Interviewer: The target is a bacterial leucine-rich repeat domain-containing protein: MIKLRNNRISKILGLSKLKDLATLTLSDNEISKIEGLGALTNLKSLVLDGNKITKIEGLGNLSNLNKLQLNNNNITEIKGLENSTELKILTLGGNPINPNLIEKLGGLDDKGYAYDPQKFVNYCR

The starting binder is a nanobody, with both chains numbered sequentially: QVQLVESGGGLVQAGGSLRLSCAASGSLSGFYVMGWYRQAPGKQRELVAAISRNPGTNYADSVKGRFTLSRDNAKNTVYLQMNSLKPEDTAVYYCNVYKSRNYWGQGTQVTVSS

Designer: Every structure and outcome here is predicted, and none rests on measured binding.

Interviewer: In the first round, is binding lower or higher after V33I?

Designer: Neither; predicted binding is essentially the same. In the binder's CDR1, Val33 rests against target Gly94, while the longer isoleucine only grazes target Asn95 and Pro99. The extra carbon seems to add no useful packing, so the starting design remains the baseline.

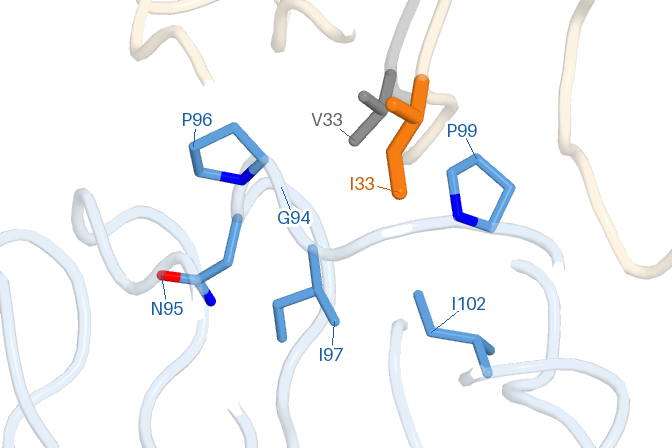
V33I near target Gly94, Asn95 and Pro99, with the old side chain gray, the new one orange and target residues blue. Dashes in these pictures mark polar contacts in a single prediction; the text counts only contacts that most of the models share.

Interviewer: Does F31L hurt or help?

Designer: It helps predicted binding and enters the baseline. The binder's Phe31, in CDR1, lies against target Asn71, Asn72, Gly93 and Lys111. Leucine keeps all but Asn72, and binder Val33 gains target Asn95. A smaller, flexible hydrophobe may settle into this patch more easily than a rigid ring.

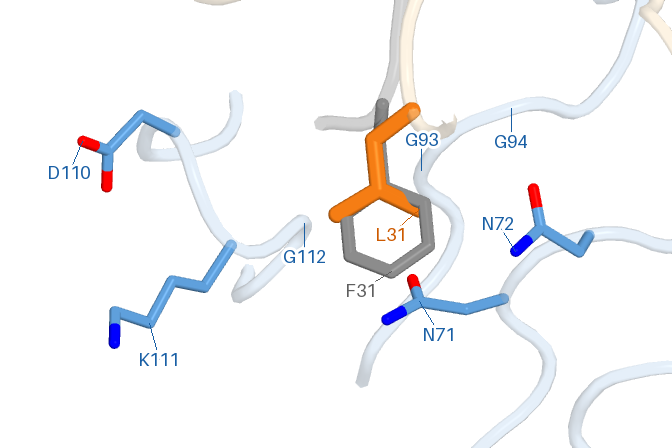
F31L with target Asn71, Asn72, Gly93 and Lys111.

Interviewer: I only have budget for improvements. Does V33Y+Y98H qualify?

Designer: It doesn't; predicted binding falls sharply, and we keep the baseline. The binder's Tyr98, in CDR3, normally packs against target Pro99, Ile102 and Glu103 and hydrogen-bonds to Glu103. The variant has no reliable docking arrangement. Tyrosine might crowd target Gly94, or histidine might cover the helix poorly.

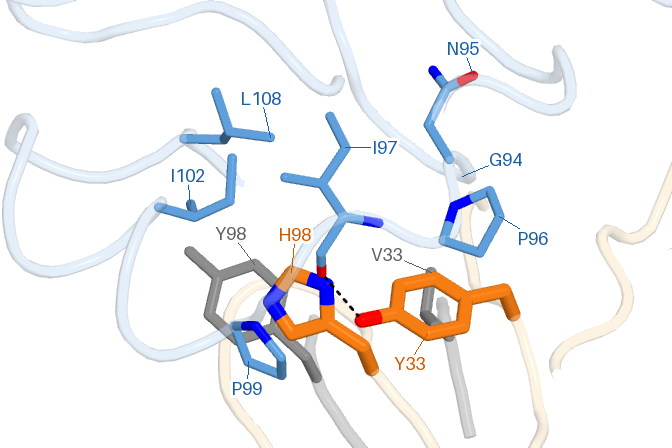
V33Y+Y98H with target Gly94, Asn95, Pro99 and Ile102.

Interviewer: How does N54H+S100Y affect recognition of the target?

Designer: Recognition is predicted to suffer, so both are dropped. In CDR2, binder Asn54 hydrogen-bonds to target Asn74 and the backbone of Asn72 and Asn73; histidine bonds to target Asn51's backbone instead. Binder Tyr100 merely touches target Asp109 and Asp110, as serine does. The lost polar network is a plausible cause, though not an isolated one.

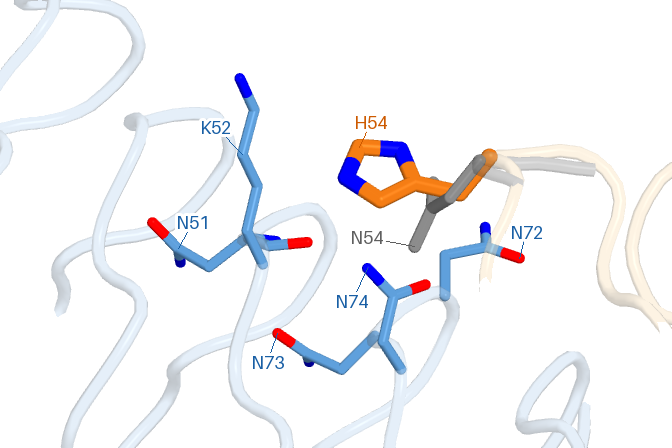
N54H with target Asn51, Asn72, Asn73 and Asn74.

Interviewer: Should Y98N be considered a downgrade from the baseline?

Designer: Yes, a large predicted downgrade, which we discard. Asparagine gives up the ring's contacts with the target helix and only brushes target Gly94 and Asn95. The binder shifts, and its framework residues Tyr37 and Leu47 lose their hold on target Asn98. This lone substitution suggests that Tyr98 anchors the whole arrangement.

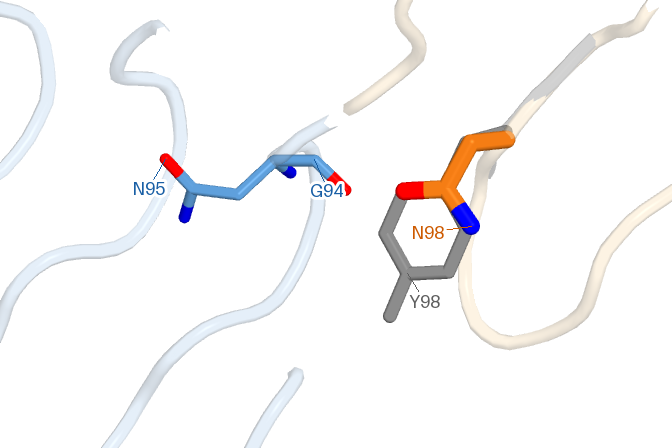
Y98N near target Gly94 and Asn95, with the old binder laid onto the new pose.

Interviewer: Does N58Y+Y98F make this a better binder?

Designer: No, a much worse one by prediction, so the baseline stands. Binder Phe98 still meets target Pro99 and Ile102 but lacks the hydroxyl to bond with Glu103. In CDR2, Tyr58 keeps target Thr76 but loses asparagine's packing and backbone hydrogen bond at target Pro96. Binder Tyr37 also loses its bond to target Asn98. Either substitution could be responsible.

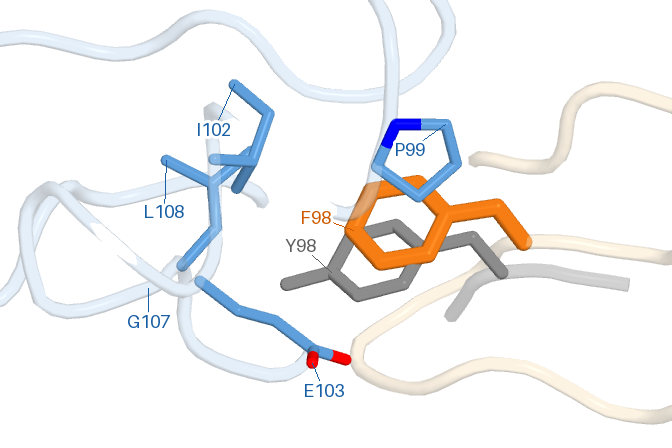
Y98F with target Pro99, Ile102 and Glu103.

Interviewer: Is binding lower or higher after I51L+S52G?

Designer: Far lower in the prediction, and neither is kept. Binder position 51 scarcely reaches target Pro96 either way. The binder's Ser52 packs on that proline and hydrogen-bonds to target Asn74, while glycine has no side chain for either job. Binder Asn54 loses target Asn74 too, perhaps because CDR2 loosens.

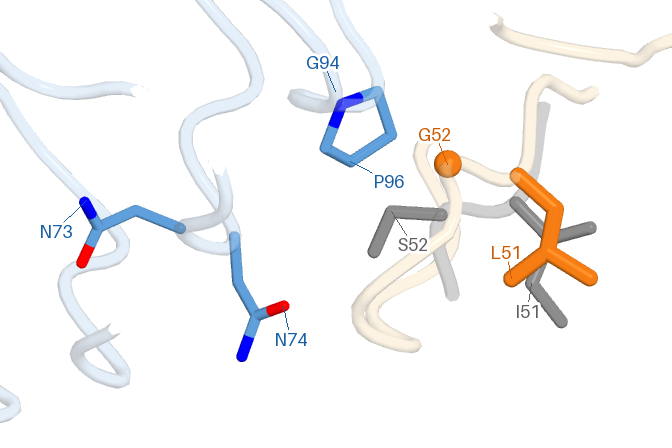
I51L+S52G with target Asn74, Gly94 and Pro96.

Interviewer: Does G56R+N102H hurt or help?

Designer: It hurts predicted binding and is set aside. In CDR2, arginine trades binder Gly56's backbone bond to target Asn74 for packing on target Thr54, Asn74 and Pro96. In CDR3, histidine turns Asn102's faint contacts into packing on target Pro99 and a bond to target Asn100. The lost bonds, including binder Tyr37's to target Asn98, may outweigh those gains.

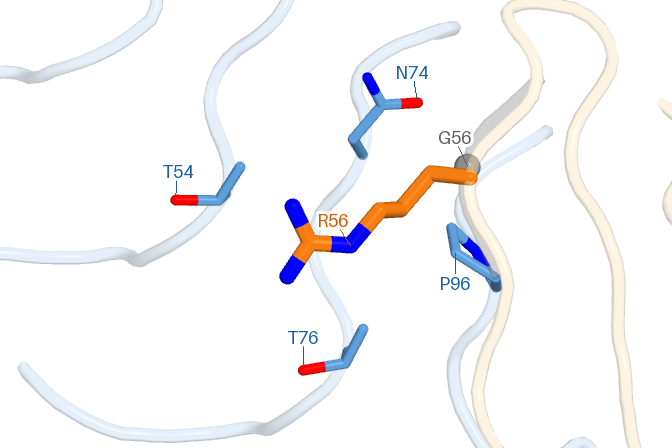
G56R with target Thr54, Asn74 and Pro96.

Interviewer: Would S100R earn a place in my budget?

Designer: It wouldn't; predicted binding goes down, and serine stays. The binder's Ser100 sits against target Asp109 and Asp110, so a positive charge sounds attractive. Yet arginine forms no salt bridge and only skims target Leu108, Asp110 and Tyr115. It may be too long to fit closely here.

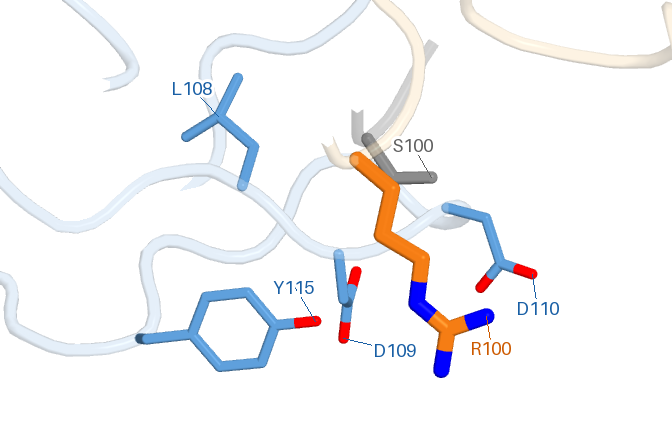
S100R with target Leu108, Asp109, Asp110 and Tyr115.

Interviewer: What does P55I+N102D do to recognition?

Designer: Predicted recognition suffers, leaving the baseline unchanged. Binder Pro55 grazes target Asn74, isoleucine makes no lasting contact, and neighbouring Asn54 loses its bond to that target residue. Binder Asp102 hardly reaches target Pro99. Removing proline may reshape CDR2, while aspartate could be repelled by target Glu103.

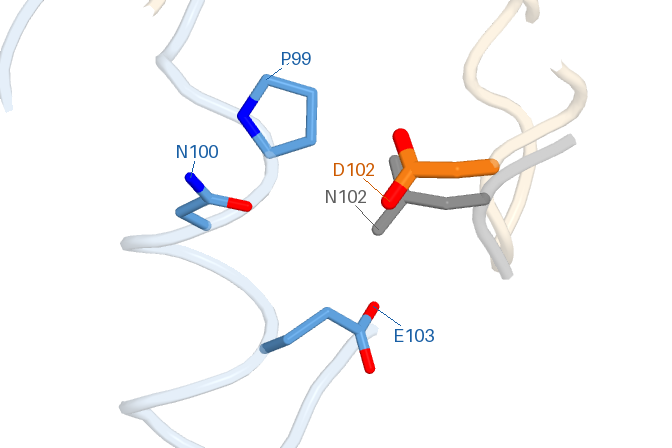
N102D with target Pro99, Asn100 and Glu103.

Interviewer: Is L31F+G56K a downgrade?

Designer: Yes, a steep predicted downgrade, and we keep neither. Binder Phe31 regains target Asn72, undoing the earlier favorable substitution. Binder Lys56 touches target Asn74 but loses glycine's backbone bond to it. A long, charged chain may suit this uncharged spot poorly, though the contacts don't explain so large a drop.

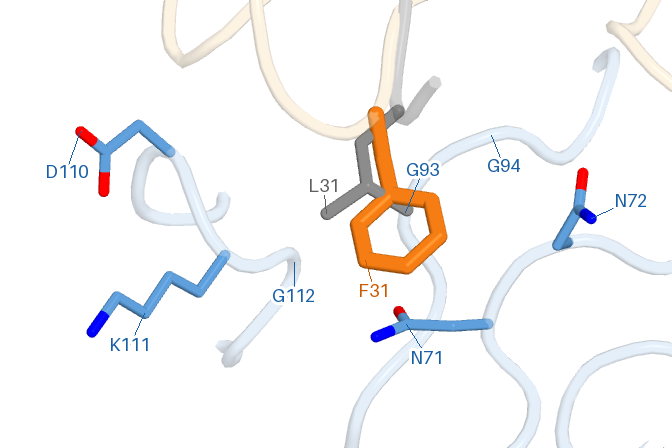
L31F with target Asn71, Asn72, Gly93 and Lys111.

Interviewer: Does G56A+N102L make a better binder?

Designer: Yes, it is predicted to, and both join the baseline. Binder Ala56 replaces the backbone bond with packing on target Asn74 and Pro96. Binder Leu102 settles against target Pro99 and Glu103, which asparagine only brushes. Some packing by binder Val33, Ser52 and Asn54 is lost, but modest nonpolar groups beside the target's prolines probably compensate. Their separate contributions are unknown.

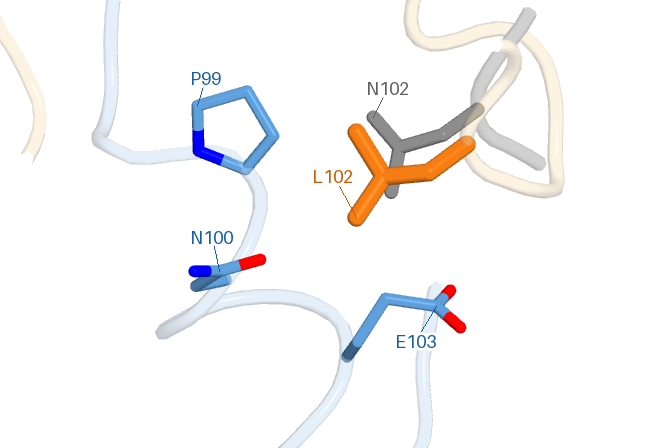
N102L with target Pro99, Asn100 and Glu103.

Interviewer: Is binding lower or higher with Y98V+S100H?

Designer: Predicted binding is much lower, so both are rejected. In this baseline, binder Tyr98 covers the target helix and bonds to target Leu108's backbone, while binder Ser100 bonds to target Asp110. The variant yields no trustworthy complex. Losing the ring fits the Y98N result, although histidine may contribute.

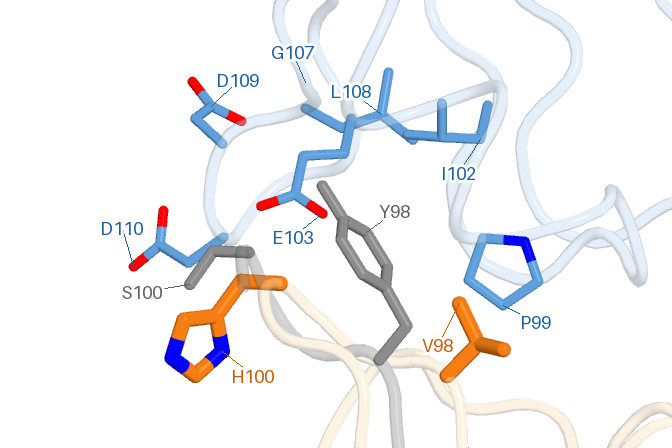
Y98V+S100H with target Pro99, Ile102, Glu103, Leu108 and Asp110.

Interviewer: Does L31F+N54Q hurt or help?

Designer: Neither; the prediction is about level, and the baseline stays. Binder Gln54 preserves asparagine's bonds to target Asn74 and the Asn73 backbone, and both it and binder Phe31 add contact with target Asn72. Keeping an amide seems tolerable, though opposing effects of the substitutions could be cancelling.

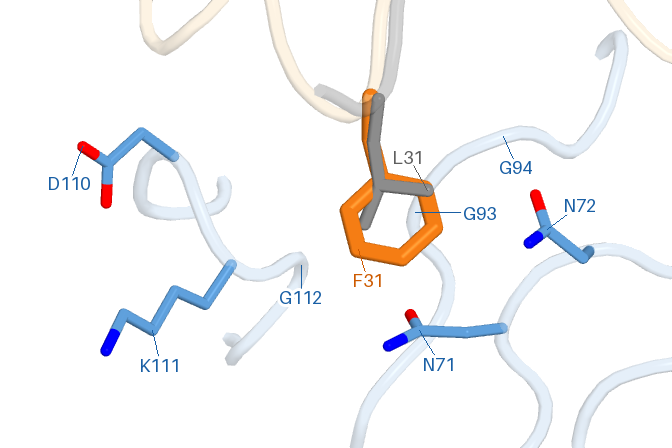
L31F with target Asn71, Asn72, Gly93 and Lys111.

Interviewer: Does Y32N+N96I qualify for my budget?

Designer: It qualifies; predicted binding goes up, and both enter the baseline. Binder position 32 has no steady target contact before or after, and position 96, in CDR3, only grazes target Pro99. Elsewhere, binder Leu31 gains packing and a backbone-to-backbone hydrogen bond with target Gly94, and binder Ser29 meets target Asp110, though binder Asn58 loses a bond to target Thr76. The benefit may be indirect, through CDR1's positioning.

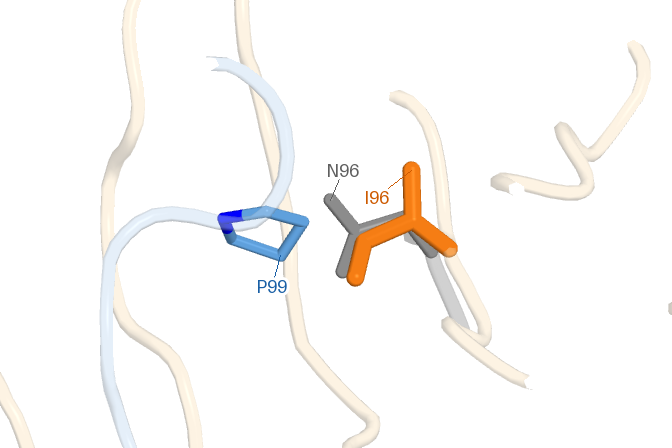
N96I near target Pro99.

Interviewer: How does S29Y+K99R affect recognition?

Designer: Predicted recognition looks essentially the same, so neither is adopted. In CDR1, Tyr29 touches target Asp110 more lightly than serine does. In CDR3, Arg99 stays as marginal to that aspartate as lysine. Small packing gains elsewhere bring no evident advantage.

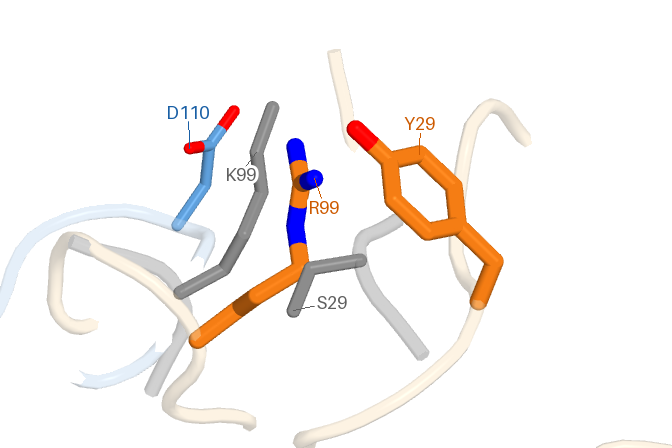
S29Y+K99R near target Asp110.

Interviewer: Should L31V+S52M count as a downgrade?

Designer: Yes, a severe one in the prediction, and the baseline holds. Binder Leu31 and Ser52 both sit against target Gly94, and the variant has no dependable bound position. Valine may be too short to reach target Gly93 and Lys111, or methionine too bulky beside Gly94.

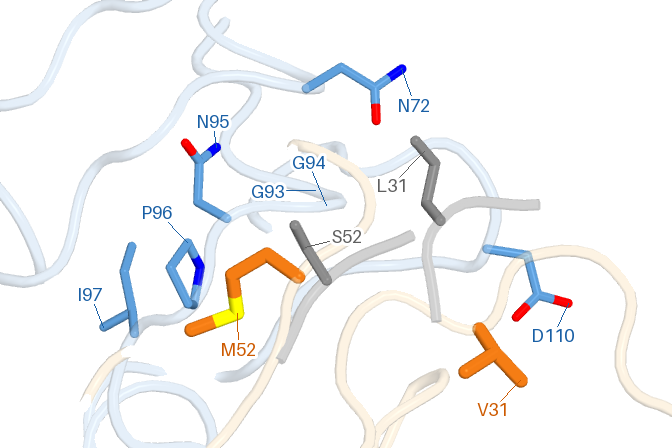
L31V+S52M near target Gly93, Gly94 and Pro96, with the variant laid onto the earlier design's pose.

Interviewer: Does S52Y make a better binder?

Designer: No, it is predicted to be far worse, so serine stays. Binder Tyr52 keeps target Gly94, adds Asn95 and bonds to Asn72, and binder Arg53 gains hydrogen bonds. But binder Asn54, Ala56 and Ser29 lose contacts with target Asn73, Asn74 and Asp110, respectively. The ring probably disturbs a close fit despite its new contacts.

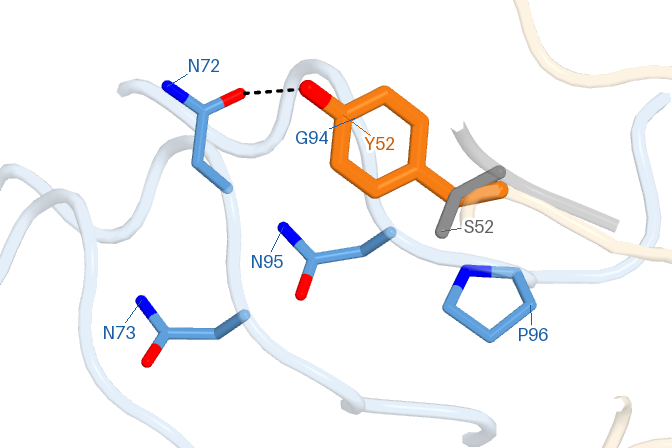
S52Y with target Asn72, Gly94 and Asn95.

Interviewer: Is binding lower or higher after K99H+L102F?

Designer: Neither; predicted binding is about unchanged, and we keep the baseline. Binder His99 packs on target Asp110, which lysine only grazes, and binder Phe102 adds target Asn100 to leucine's contacts. Those gains may be offset as binder Tyr98 loses its bond to target Leu108 and binder Ser29 leaves Asp110.

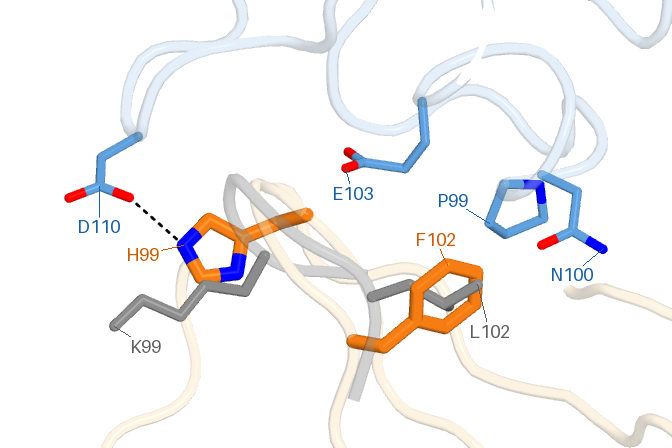
K99H+L102F with target Pro99, Asn100, Glu103 and Asp110.

Interviewer: Which design is best overall?

Designer: The one carrying F31L+Y32N+G56A+N96I+N102L, with a confidently modelled interface and far better predicted binding than the start: QVQLVESGGGLVQAGGSLRLSCAASGSLSGLNVMGWYRQAPGKQRELVAAISRNPATNYADSVKGRFTLSRDNAKNTVYLQMNSLKPEDTAVYYCIVYKSRLYWGQGTQVTVSS

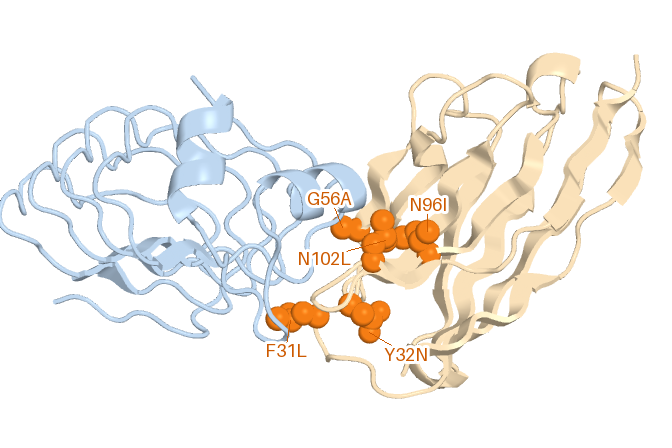
The whole final complex, with the target pale blue, the binder pale orange and side chains that differ from the start as orange spheres.

Interviewer: What does this target want from a binder?

Designer: The predictions favor covering the target helix at Pro99, Ile102 and Glu103 with binder Tyr98, supported by a hydrophobe such as Leu102. Beside them, framework Tyr37 hydrogen-bonds to target Asn98 and Asn100, and Leu47 packs on that Asn98.

Along the target's Gly93 to Pro96 loop, they favor a close fit from binder Leu31, Val33, Ser52 and Ala56. Binder amides at 54 and 58 can bond to the target backbone at Asn73 and Pro96, while small, polar Ser100 suits target Asp109 and Asp110. Binder Asn32 and Ile96 are favored as a pair, apparently indirectly.

The predictions argue against replacing binder Tyr98, putting a ring at 52 or using arginine at 100. Less certainly, since these come only in pairs, they disfavor glycine at 52, long positive chains at 56 and aspartate at 102. Extra contacts are a poor guide when they cost the ones already holding the binder in place.